Engineer: The target is the bacterial copper resistance protein NlpE: MKPFFVITLLIGASLTATAQVKNPLANTAWQGTVETSKVVDVVLRYGADTMRMYTVADKQLLETMTYTMKGDSLIWQKVSGTSPCDTQAIGIYQVVIKNEEMVLNLLNDDCRLRSGSLLPKPFKKVEYSNK

The starting antibody Fv, with its heavy chain (HC) and light chain (LC) each numbered sequentially, is: VH: QVQLQQSGADLVRPGASVKLSCTASGFPIAYFSMHWVKQRPEQGLEWIGRIDPNDGDIKYAPKFQDKATLTADTSSNTAYLQLSSLTSEDTAVYYCGRLRKRASWGQGTTLTVSS VL: DIVMTQSQKLMSTSVGDRVSITCKASQIIKFLLAWYQQKPGQSPKPLIYLASNRHTGVPDRFTGSGSGTDFTLTINNVQSDDLADYFCLQTKSDPLTFGAGTKLELK

Predicted structure:
């Protein structure tokens, strides 16, 4: 006869802190091109929750956007800038980073001008501290 | 403020055609996909299609390929849905909209097809 | 075509309850799902975008969850104003497709 003694440990249901999905863009900068009516060299400078796009030539601020990461998906939305995209339009892109190159693969964007200007060209990582 | 104002209710005979309008304010439709949706009380919501006015790209749901024609006039900031060869099955409320984050829907246009 | 299934056509509830409305996609759509509220004679009202984000002006008692194929709209502390039809929309690919809806009514 096996003795069976059940000790019920009531482990309090504390929410274990789940590891947050790391934001691979925070405090990074990426150089590439945008194509609208002309080709412009730009740097995408990612803070913690804000991306700023600058021209390479004269460091002019073109766009400011808020962004979040959900898995490998970049979700961004314009705050201010020169494009005709409004602040309610949301762009969603898969971020692929390999060998210090970043590719933004379109999933969905409300503003067709934005999606048409950014893809499919890779961006190359540059030093974040340079504005 | 993003708003979509649709044309008023319409009563039409079977076999006719109708052109419904959707005028945007607060954004230029040229740079956005404009969507159309059909709603009947017992059938729920059905996506008709979208038009991207900047380059004229259009996608229709297969069911509406031979029924609906989407056009847009960027100078008047207006999208259009034309429905042809109307039958009683086309009696519905028709919505236009942007269907992403902070989606905006027009107020709907009631179309009644009756002899 | 991606089929969106809401298995609950009608749900009866009481003010103050917690209600969960489900939506299942026939294919993986990641988080590209929206929830809408609709009352008779009105346009659809956006509630949730990208599976879990509330639209501006939507009370925080409305929460969206899920990704992939299984999605849930949860209404905490149901109010009489929340009695409506609720439907999901997938925005991953054309044709965009809607769930058939779930009507929420009082017991």
């Amino acid at each position: 006869m096996k003795p069976f003694f059940v000790i019920t440990l009531l482990i309090g249901a504390s929410l274990t802190a789940t590891a947050q999905v790391k934001n691979p863009l925070a405090n990074t900068a990426w150089q590439g091109t945008v194509e609208t009516s002309k080709v412009v060299d730009v740097v995408l400078r990612y803070g913690a929750d804000t991306m700023r796009m600058y021209t390479v030539a004269d460091k002019q601020l073109l766009e400011t956007m808020t962004y979040t990461m959900k898995g490998d998906s970049l979700i961004w939305q314009k705050v201010s800038g020169t494009s005709p995209c409004d602040t309610q339009a949301i762009g969603i892109y898969q971020v692929v980073i390999k060998n210090e190159e970043m590719v933004l693969n379109l999933l969905n964007d409300d503003c067709r001008l934005r999606s048409g200007s950014l893809l499919p060209k890779p961006f190359k990582k540059v030093e974040y501290s340079n504005k | 403020q993003v708003q979509l104002q649709q044309s008023g209710a319409d009563l039409v005979r079977p076999g006719a055609s109708v052109k419904l309008s959707c005028t945007a304010s607060g954004f230029p439709i040229a740079y956005f996909s404009m969507h159309w949706v059909k709603q009947r009380p017992e059938q729920g919501l059905e996506w008709i299609g979208r038009i991207d006015p900047n380059d004229g790209d259009i996608k229709y749901a297969p069911k509406f390929q031979d029924k609906a024609t989407l056009t847009a006039d960027t100078s008047s900031n207006t999208a259009y849905l034309q429905l042809s060869s109307l039958t009683s099955e086309d009696t519905a409320v028709y919505y236009c909209g942007r269907l992403r984050k902070r989606a905006s829907w027009g107020q709907g246009t009631t179309l009644t097809v009756s002899s | 075509d991606i089929v969106m299934t809401q298995s609950q056509k009608l749900m009866s509830t009481s003010v103050g309850d917690r209600v969960s409305i489900t939506c299942k996609a026939s294919q993986i759509i990641k988080f590209l799902l929206a929830w809408y509220q609709q009352k008779p004679g009105q346009s659809p009202k956006p509630l949730i975008y990208l599976a879990s984000n509330r639209h501006t002006g939507v009370p925080d008692r409305f929460t969206g969850s899920g990704s992939g194929t299984d999605f849930t709209l949860t209404i905490n502390n149901v109010q009489s104003d929340d009695l409506a039809d609720y439907f999901c929309l997938q925005t991953k690919s054309d044709p965009l497709t809607f769930g058939a809806g779930t009507k929420l009514e009082l017991k």

Analyst: Every structure and every effect on binding here comes from computation, not experiment.

Engineer: Can the first change, HC Phe32 to Ser, be regarded as beneficial for engaging the target?

Analyst: No, it is predicted to be inconsequential, so the starting design stays. In CDR-H1, the phenyl ring rests against target Asp86, Asp110 and Cys111, whereas serine only grazes the aspartates. The ring apparently adds little on this acidic patch.

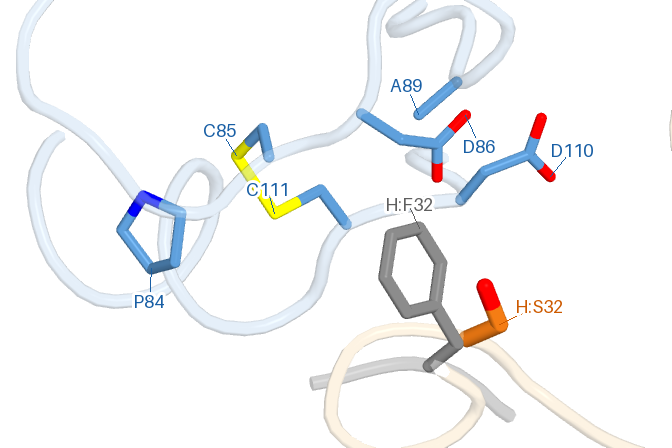
HC Phe32 to Ser near target Asp86, Asp110 and Cys111, with the old side chain gray, the new one orange and target residues blue. Dashes in these pictures mark polar contacts in a single prediction; some don't hold up in repeat predictions, and the text doesn't count them.

Engineer: Is HC Ser33 to Glu with HC Arg98 to His expected to enhance or reduce affinity?

Analyst: It is expected to reduce it. HC Ser33 lightly touches target Asp110 and Arg112, and HC Arg98, in CDR-H3, forms a salt bridge with target Asp86. The variant has no reliable pose. Glutamate may be repelled by Asp110, or histidine may be too short to reach Asp86.

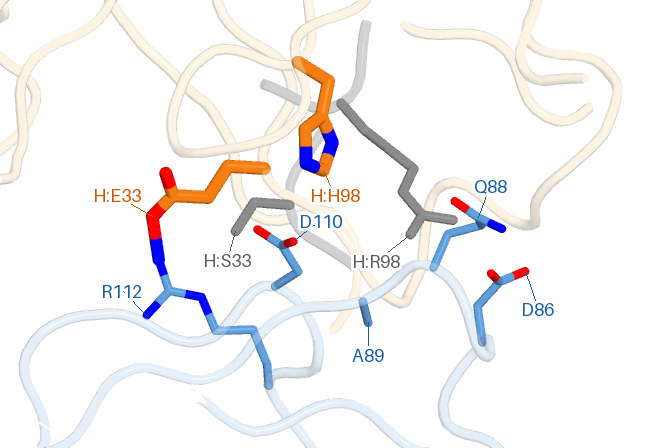
HC Ser33 to Glu and HC Arg98 to His, with target Asp86, Asp110 and Arg112.

Engineer: Does HC Asp55 to Trp with LC Phe31 to Arg loosen the binder's hold?

Analyst: Yes, the predicted hold is reduced. HC Asp55, in CDR-H2, pairs with target Arg112, while LC Phe31, in CDR-L1, lies against target Lys70, Ser73, Ile75 and Ile92. The variant cannot be placed with confidence. Removing a salt bridge and bringing a positive charge to isoleucines and a lysine could each be costly.

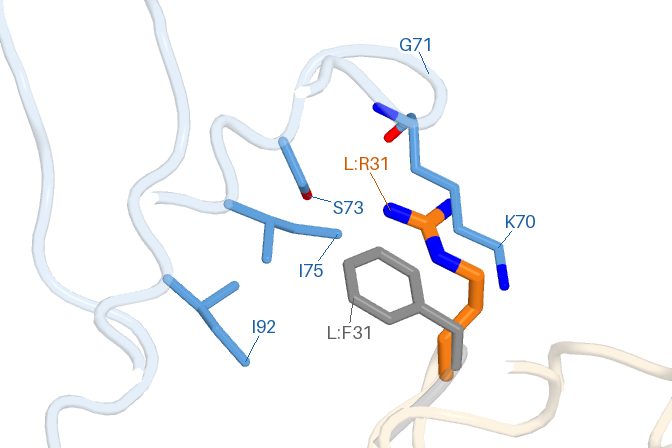
LC Phe31 to Arg, laid onto the earlier design's pose beside target Lys70, Ser73, Ile75 and Ile92.

Engineer: Would LC Ser52 to Asp with LC Thr91 to Glu make binding worse or better?

Analyst: Worse, by prediction. LC Ser52, in CDR-L2, hydrogen-bonds to target Lys70, and LC Thr91, in CDR-L3, bonds through its backbone to target Asn108. No dependable pose shows the new contacts. Aspartate should suit a neighboring lysine, so the long, charged glutamate is a plausible cause, but neither change is isolated.

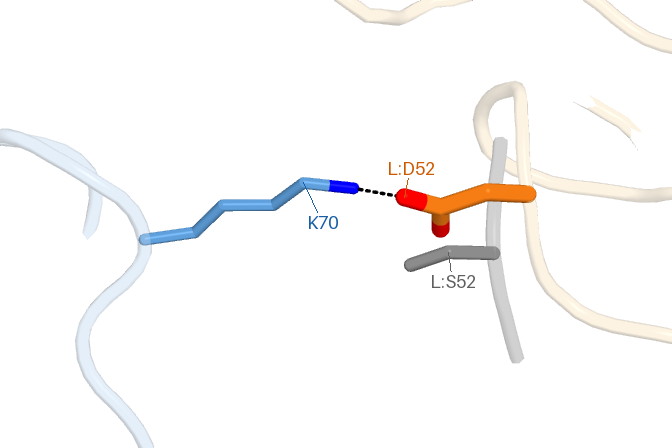
LC Ser52 to Asp beside target Lys70.

Engineer: Can LC Thr91 to Ser be considered beneficial?

Analyst: No, it is computed to make little difference, and the starting design remains the best design so far. Serine keeps the backbone hydrogen bond to target Asn108, with some packing shifts elsewhere. Threonine's methyl group seems dispensable, which fits a contact made by the main chain.

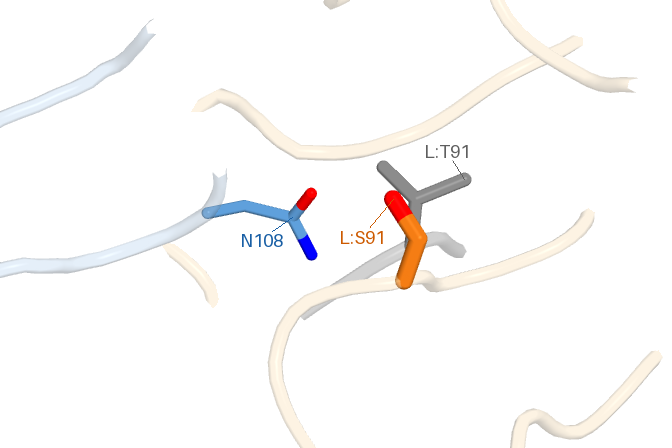
LC Thr91 to Ser beside target Asn108.

Engineer: Should HC Tyr31 to Leu with HC Arg50 to Leu raise or lower affinity?

Analyst: The pair is expected to lower it. HC Tyr31, in CDR-H1, sits against target Pro84 and Leu113 and shares a backbone hydrogen bond with target Arg112. HC Arg50, in CDR-H2, puts a like charge near that arginine. The variant's pose is uncertain, but losing the aromatic packing may outweigh any relief from repulsion.

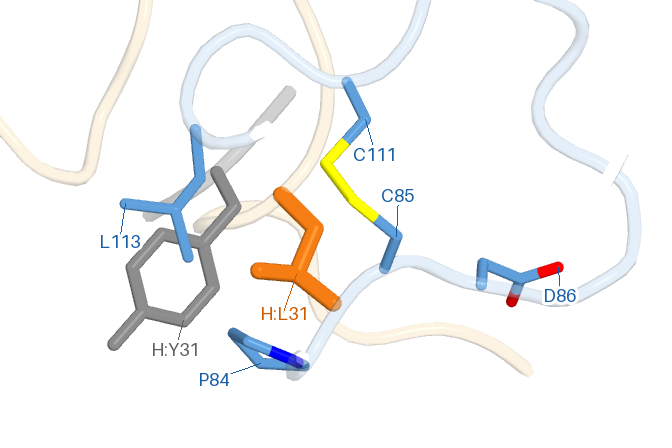
HC Tyr31 to Leu near target Pro84, Cys111 and Leu113.

Engineer: Does HC Asn54 to Tyr weaken the hold on the target?

Analyst: No, the modelled hold becomes firmer, making this the best design so far. The asparagine in CDR-H2 has no consistent contact, while tyrosine packs against target Arg112 and Leu113. Its ring probably helps by reaching further and offering a broad face to both side chains.

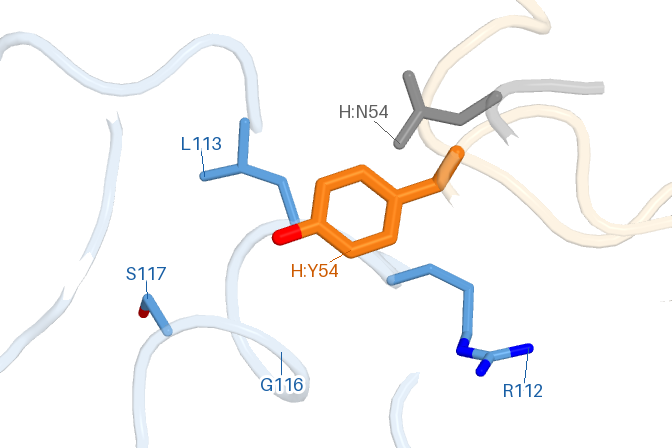
HC Asn54 to Tyr beside target Arg112 and Leu113.

Engineer: On that design, would HC Phe32 to Ser with HC Lys101 to Phe make binding worse or better?

Analyst: Far better in the predictions, and both changes carry forward. HC Lys101, in CDR-H3, touches target Ile90 and hydrogen-bonds to its backbone and to target Asn108. Phenylalanine trades those bonds for packing across target Ile90, Ile92 and Asn108. HC Ser32 gives up the old ring's contacts and just brushes target Asp110.

That serine change was neutral alone on the starting design, so the gain probably comes from HC Phe101 covering the hydrophobic isoleucines.

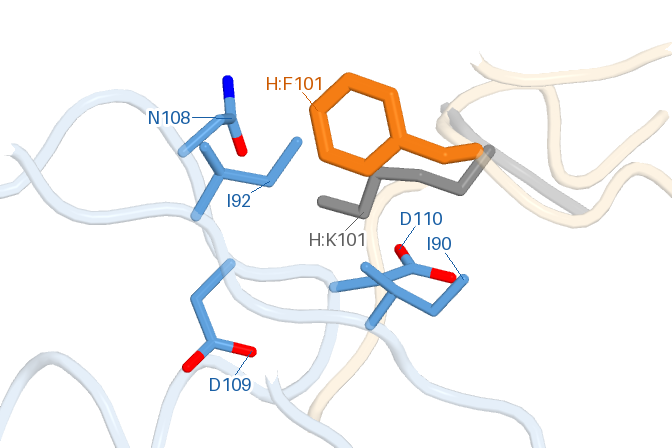
HC Lys101 to Phe with target Ile90, Ile92 and Asn108.

Engineer: Can HC Tyr31 to Trp be regarded as beneficial?

Analyst: No, it is predicted to be strongly detrimental. Tryptophan keeps the packing against target Pro84 and Leu113 and the backbone bond with target Arg112. Elsewhere, LC Leu50 loses contact with target Ile90, but the contacts do not explain so large a drop.

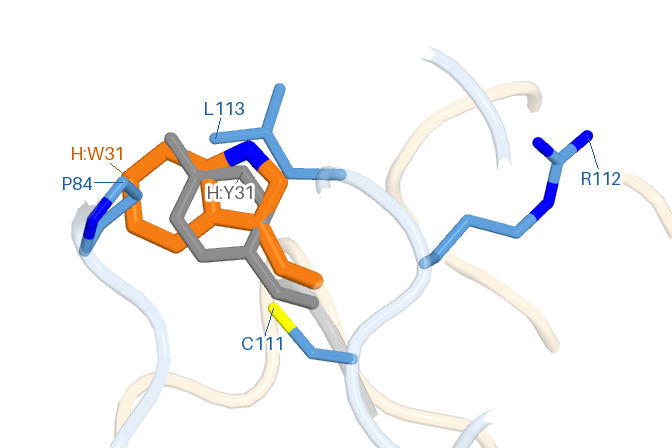
HC Tyr31 to Trp with target Pro84, Arg112 and Leu113.

Engineer: Is HC Pro28 to Thr with HC Arg98 to Tyr expected to be affinity-enhancing or affinity-reducing?

Analyst: It is expected to be enhancing, and becomes the best design so far. HC Pro28, in CDR-H1, grazes target Pro84, while threonine makes no lasting contact. HC Arg98 has salt bridges to target Asp86 and Asp110, whereas tyrosine hydrogen-bonds to Asp86 and packs against it.

HC Ser32 also gains a bond to the backbone of target Asp110, and HC Asp57 a salt bridge with target Arg112. The loops may be settling into a better fit, through either change or both.

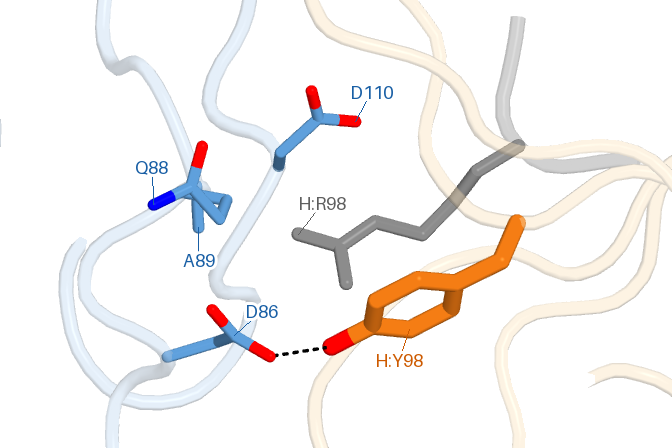
HC Arg98 to Tyr with target Asp86, Gln88 and Asp110.

Engineer: Does HC Arg100 to Glu with LC Ser52 to Asp reduce the binder's hold?

Analyst: Yes, the predicted hold is greatly reduced. HC Arg100, in CDR-H3, rests on target Asn108 and bonds through its backbone to target Asp110. Glutamate keeps the packing but loses that bond and puts a negative charge beside Asp110. It pairs with target Arg112, while HC Asp55 and Asp57 lose their bridges to that residue.

LC Asp52 turns a faint contact with target Lys70 into a salt bridge. The new bridges seem unable to offset the repulsion and displaced partners, though the two changes' shares are unknown.

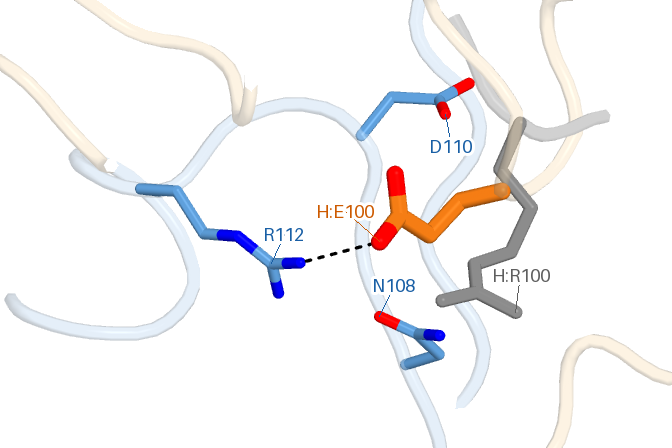
HC Arg100 to Glu with target Asn108, Asp110 and Arg112.

Engineer: Hypothetically, would HC Phe101 to Asn with LC Lys30 to Ser make binding worse or better?

Analyst: Worse, as modelled. Asparagine hydrogen-bonds to target Asn108 and the Ile90 backbone, as lysine did there, but loses the ring's contact with target Ile92. In CDR-L1, LC Lys30 only skims target Asp72 and Ser73, and serine has no steady contact. This again suggests that hydrophobic coverage matters more than hydrogen bonds at HC position 101, although the LC change may contribute.

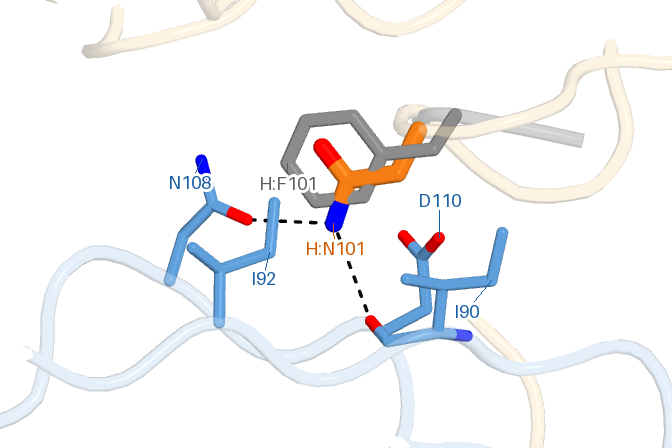
HC Phe101 to Asn with target Ile90, Ile92, Asn108 and Asp110.

Engineer: Can HC Ala30 to Thr with HC Arg102 to Thr be counted as beneficial?

Analyst: No, the pair is computed to be highly detrimental. Neither residue at HC position 30, in CDR-H1, consistently touches the target. HC Arg102, in CDR-H3, lies against target Gln88 and hydrogen-bonds to it, and the shorter threonine does neither. HC Tyr31 and Ser32 also lose their bonds to the target backbone, so the damage could arise in either loop.

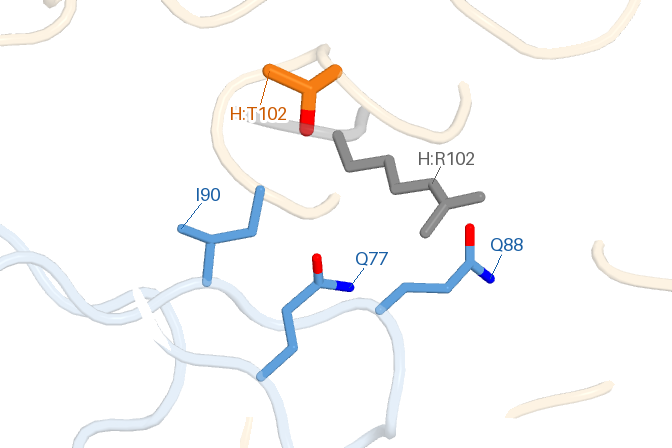
HC Arg102 to Thr with target Gln77, Gln88 and Ile90.

Engineer: Is HC Leu99 to Gly with HC Arg102 to Ser expected to enhance or reduce affinity?

Analyst: It is expected to reduce it sharply. HC Leu99 fits against target Gln88, Ala89 and Asp110, whereas glycine scarcely reaches Asp110. Serine loses the arginine's grip on Gln88. Both changes strip contacts from CDR-H3, and glycine may also loosen the loop, so neither can be blamed alone.

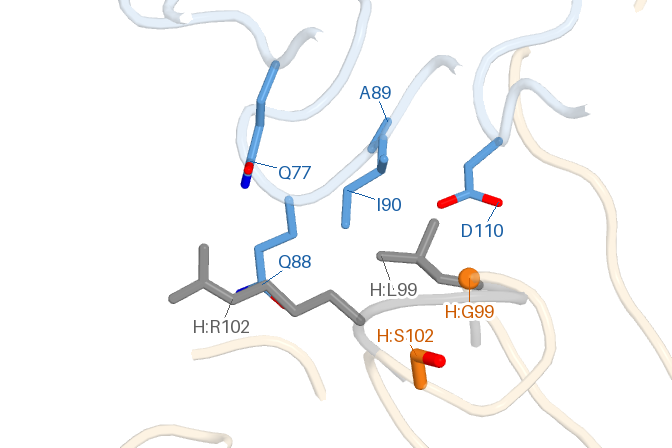
HC Leu99 to Gly and HC Arg102 to Ser, with target Gln88, Ala89 and Asp110.

Engineer: Which design is best overall?

Analyst: The one combining HC Pro28 to Thr, Phe32 to Ser, Asn54 to Tyr, Arg98 to Tyr and Lys101 to Phe, with the LC unchanged. It has a confidently modelled interface and is predicted to bind far better than the start: VH: QVQLQQSGADLVRPGASVKLSCTASGFTIAYSSMHWVKQRPEQGLEWIGRIDPYDGDIKYAPKFQDKATLTADTSSNTAYLQLSSLTSEDTAVYYCGYLRFRASWGQGTTLTVSS VL: DIVMTQSQKLMSTSVGDRVSITCKASQIIKFLLAWYQQKPGQSPKPLIYLASNRHTGVPDRFTGSGSGTDFTLTINNVQSDDLADYFCLQTKSDPLTFGAGTKLELK

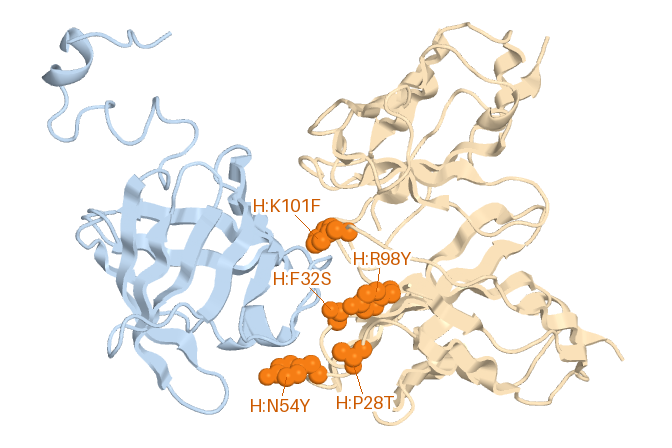
The whole final complex, with the target pale blue, the binder pale orange and side chains that differ from the start as orange spheres.

Engineer: What does this target want from a binder?

Analyst: The predictions favor aromatic rings on its hydrophobic patches: HC Phe101 over target Ile90 and Ile92, HC Tyr54 against target Arg112 and Leu113, HC Tyr31 on target Pro84 and Leu113, and LC Phe31 by target Ile75 and Ile92.

Around these, they favor HC Asp52, Asp55 and Asp57 pairing with target Arg112, HC Tyr98 bonding to target Asp86, and hydrophobic HC Leu99 and long, polar HC Arg102 meeting target Gln88. Much of that rests on paired changes or contacts alone. Serine is tolerated at HC position 32 and LC position 91.

They disfavor tryptophan at HC position 31 and, judging from paired changes, acidic side chains near target Asp110, polar ones at HC position 101, and short ones at HC positions 99 and 102.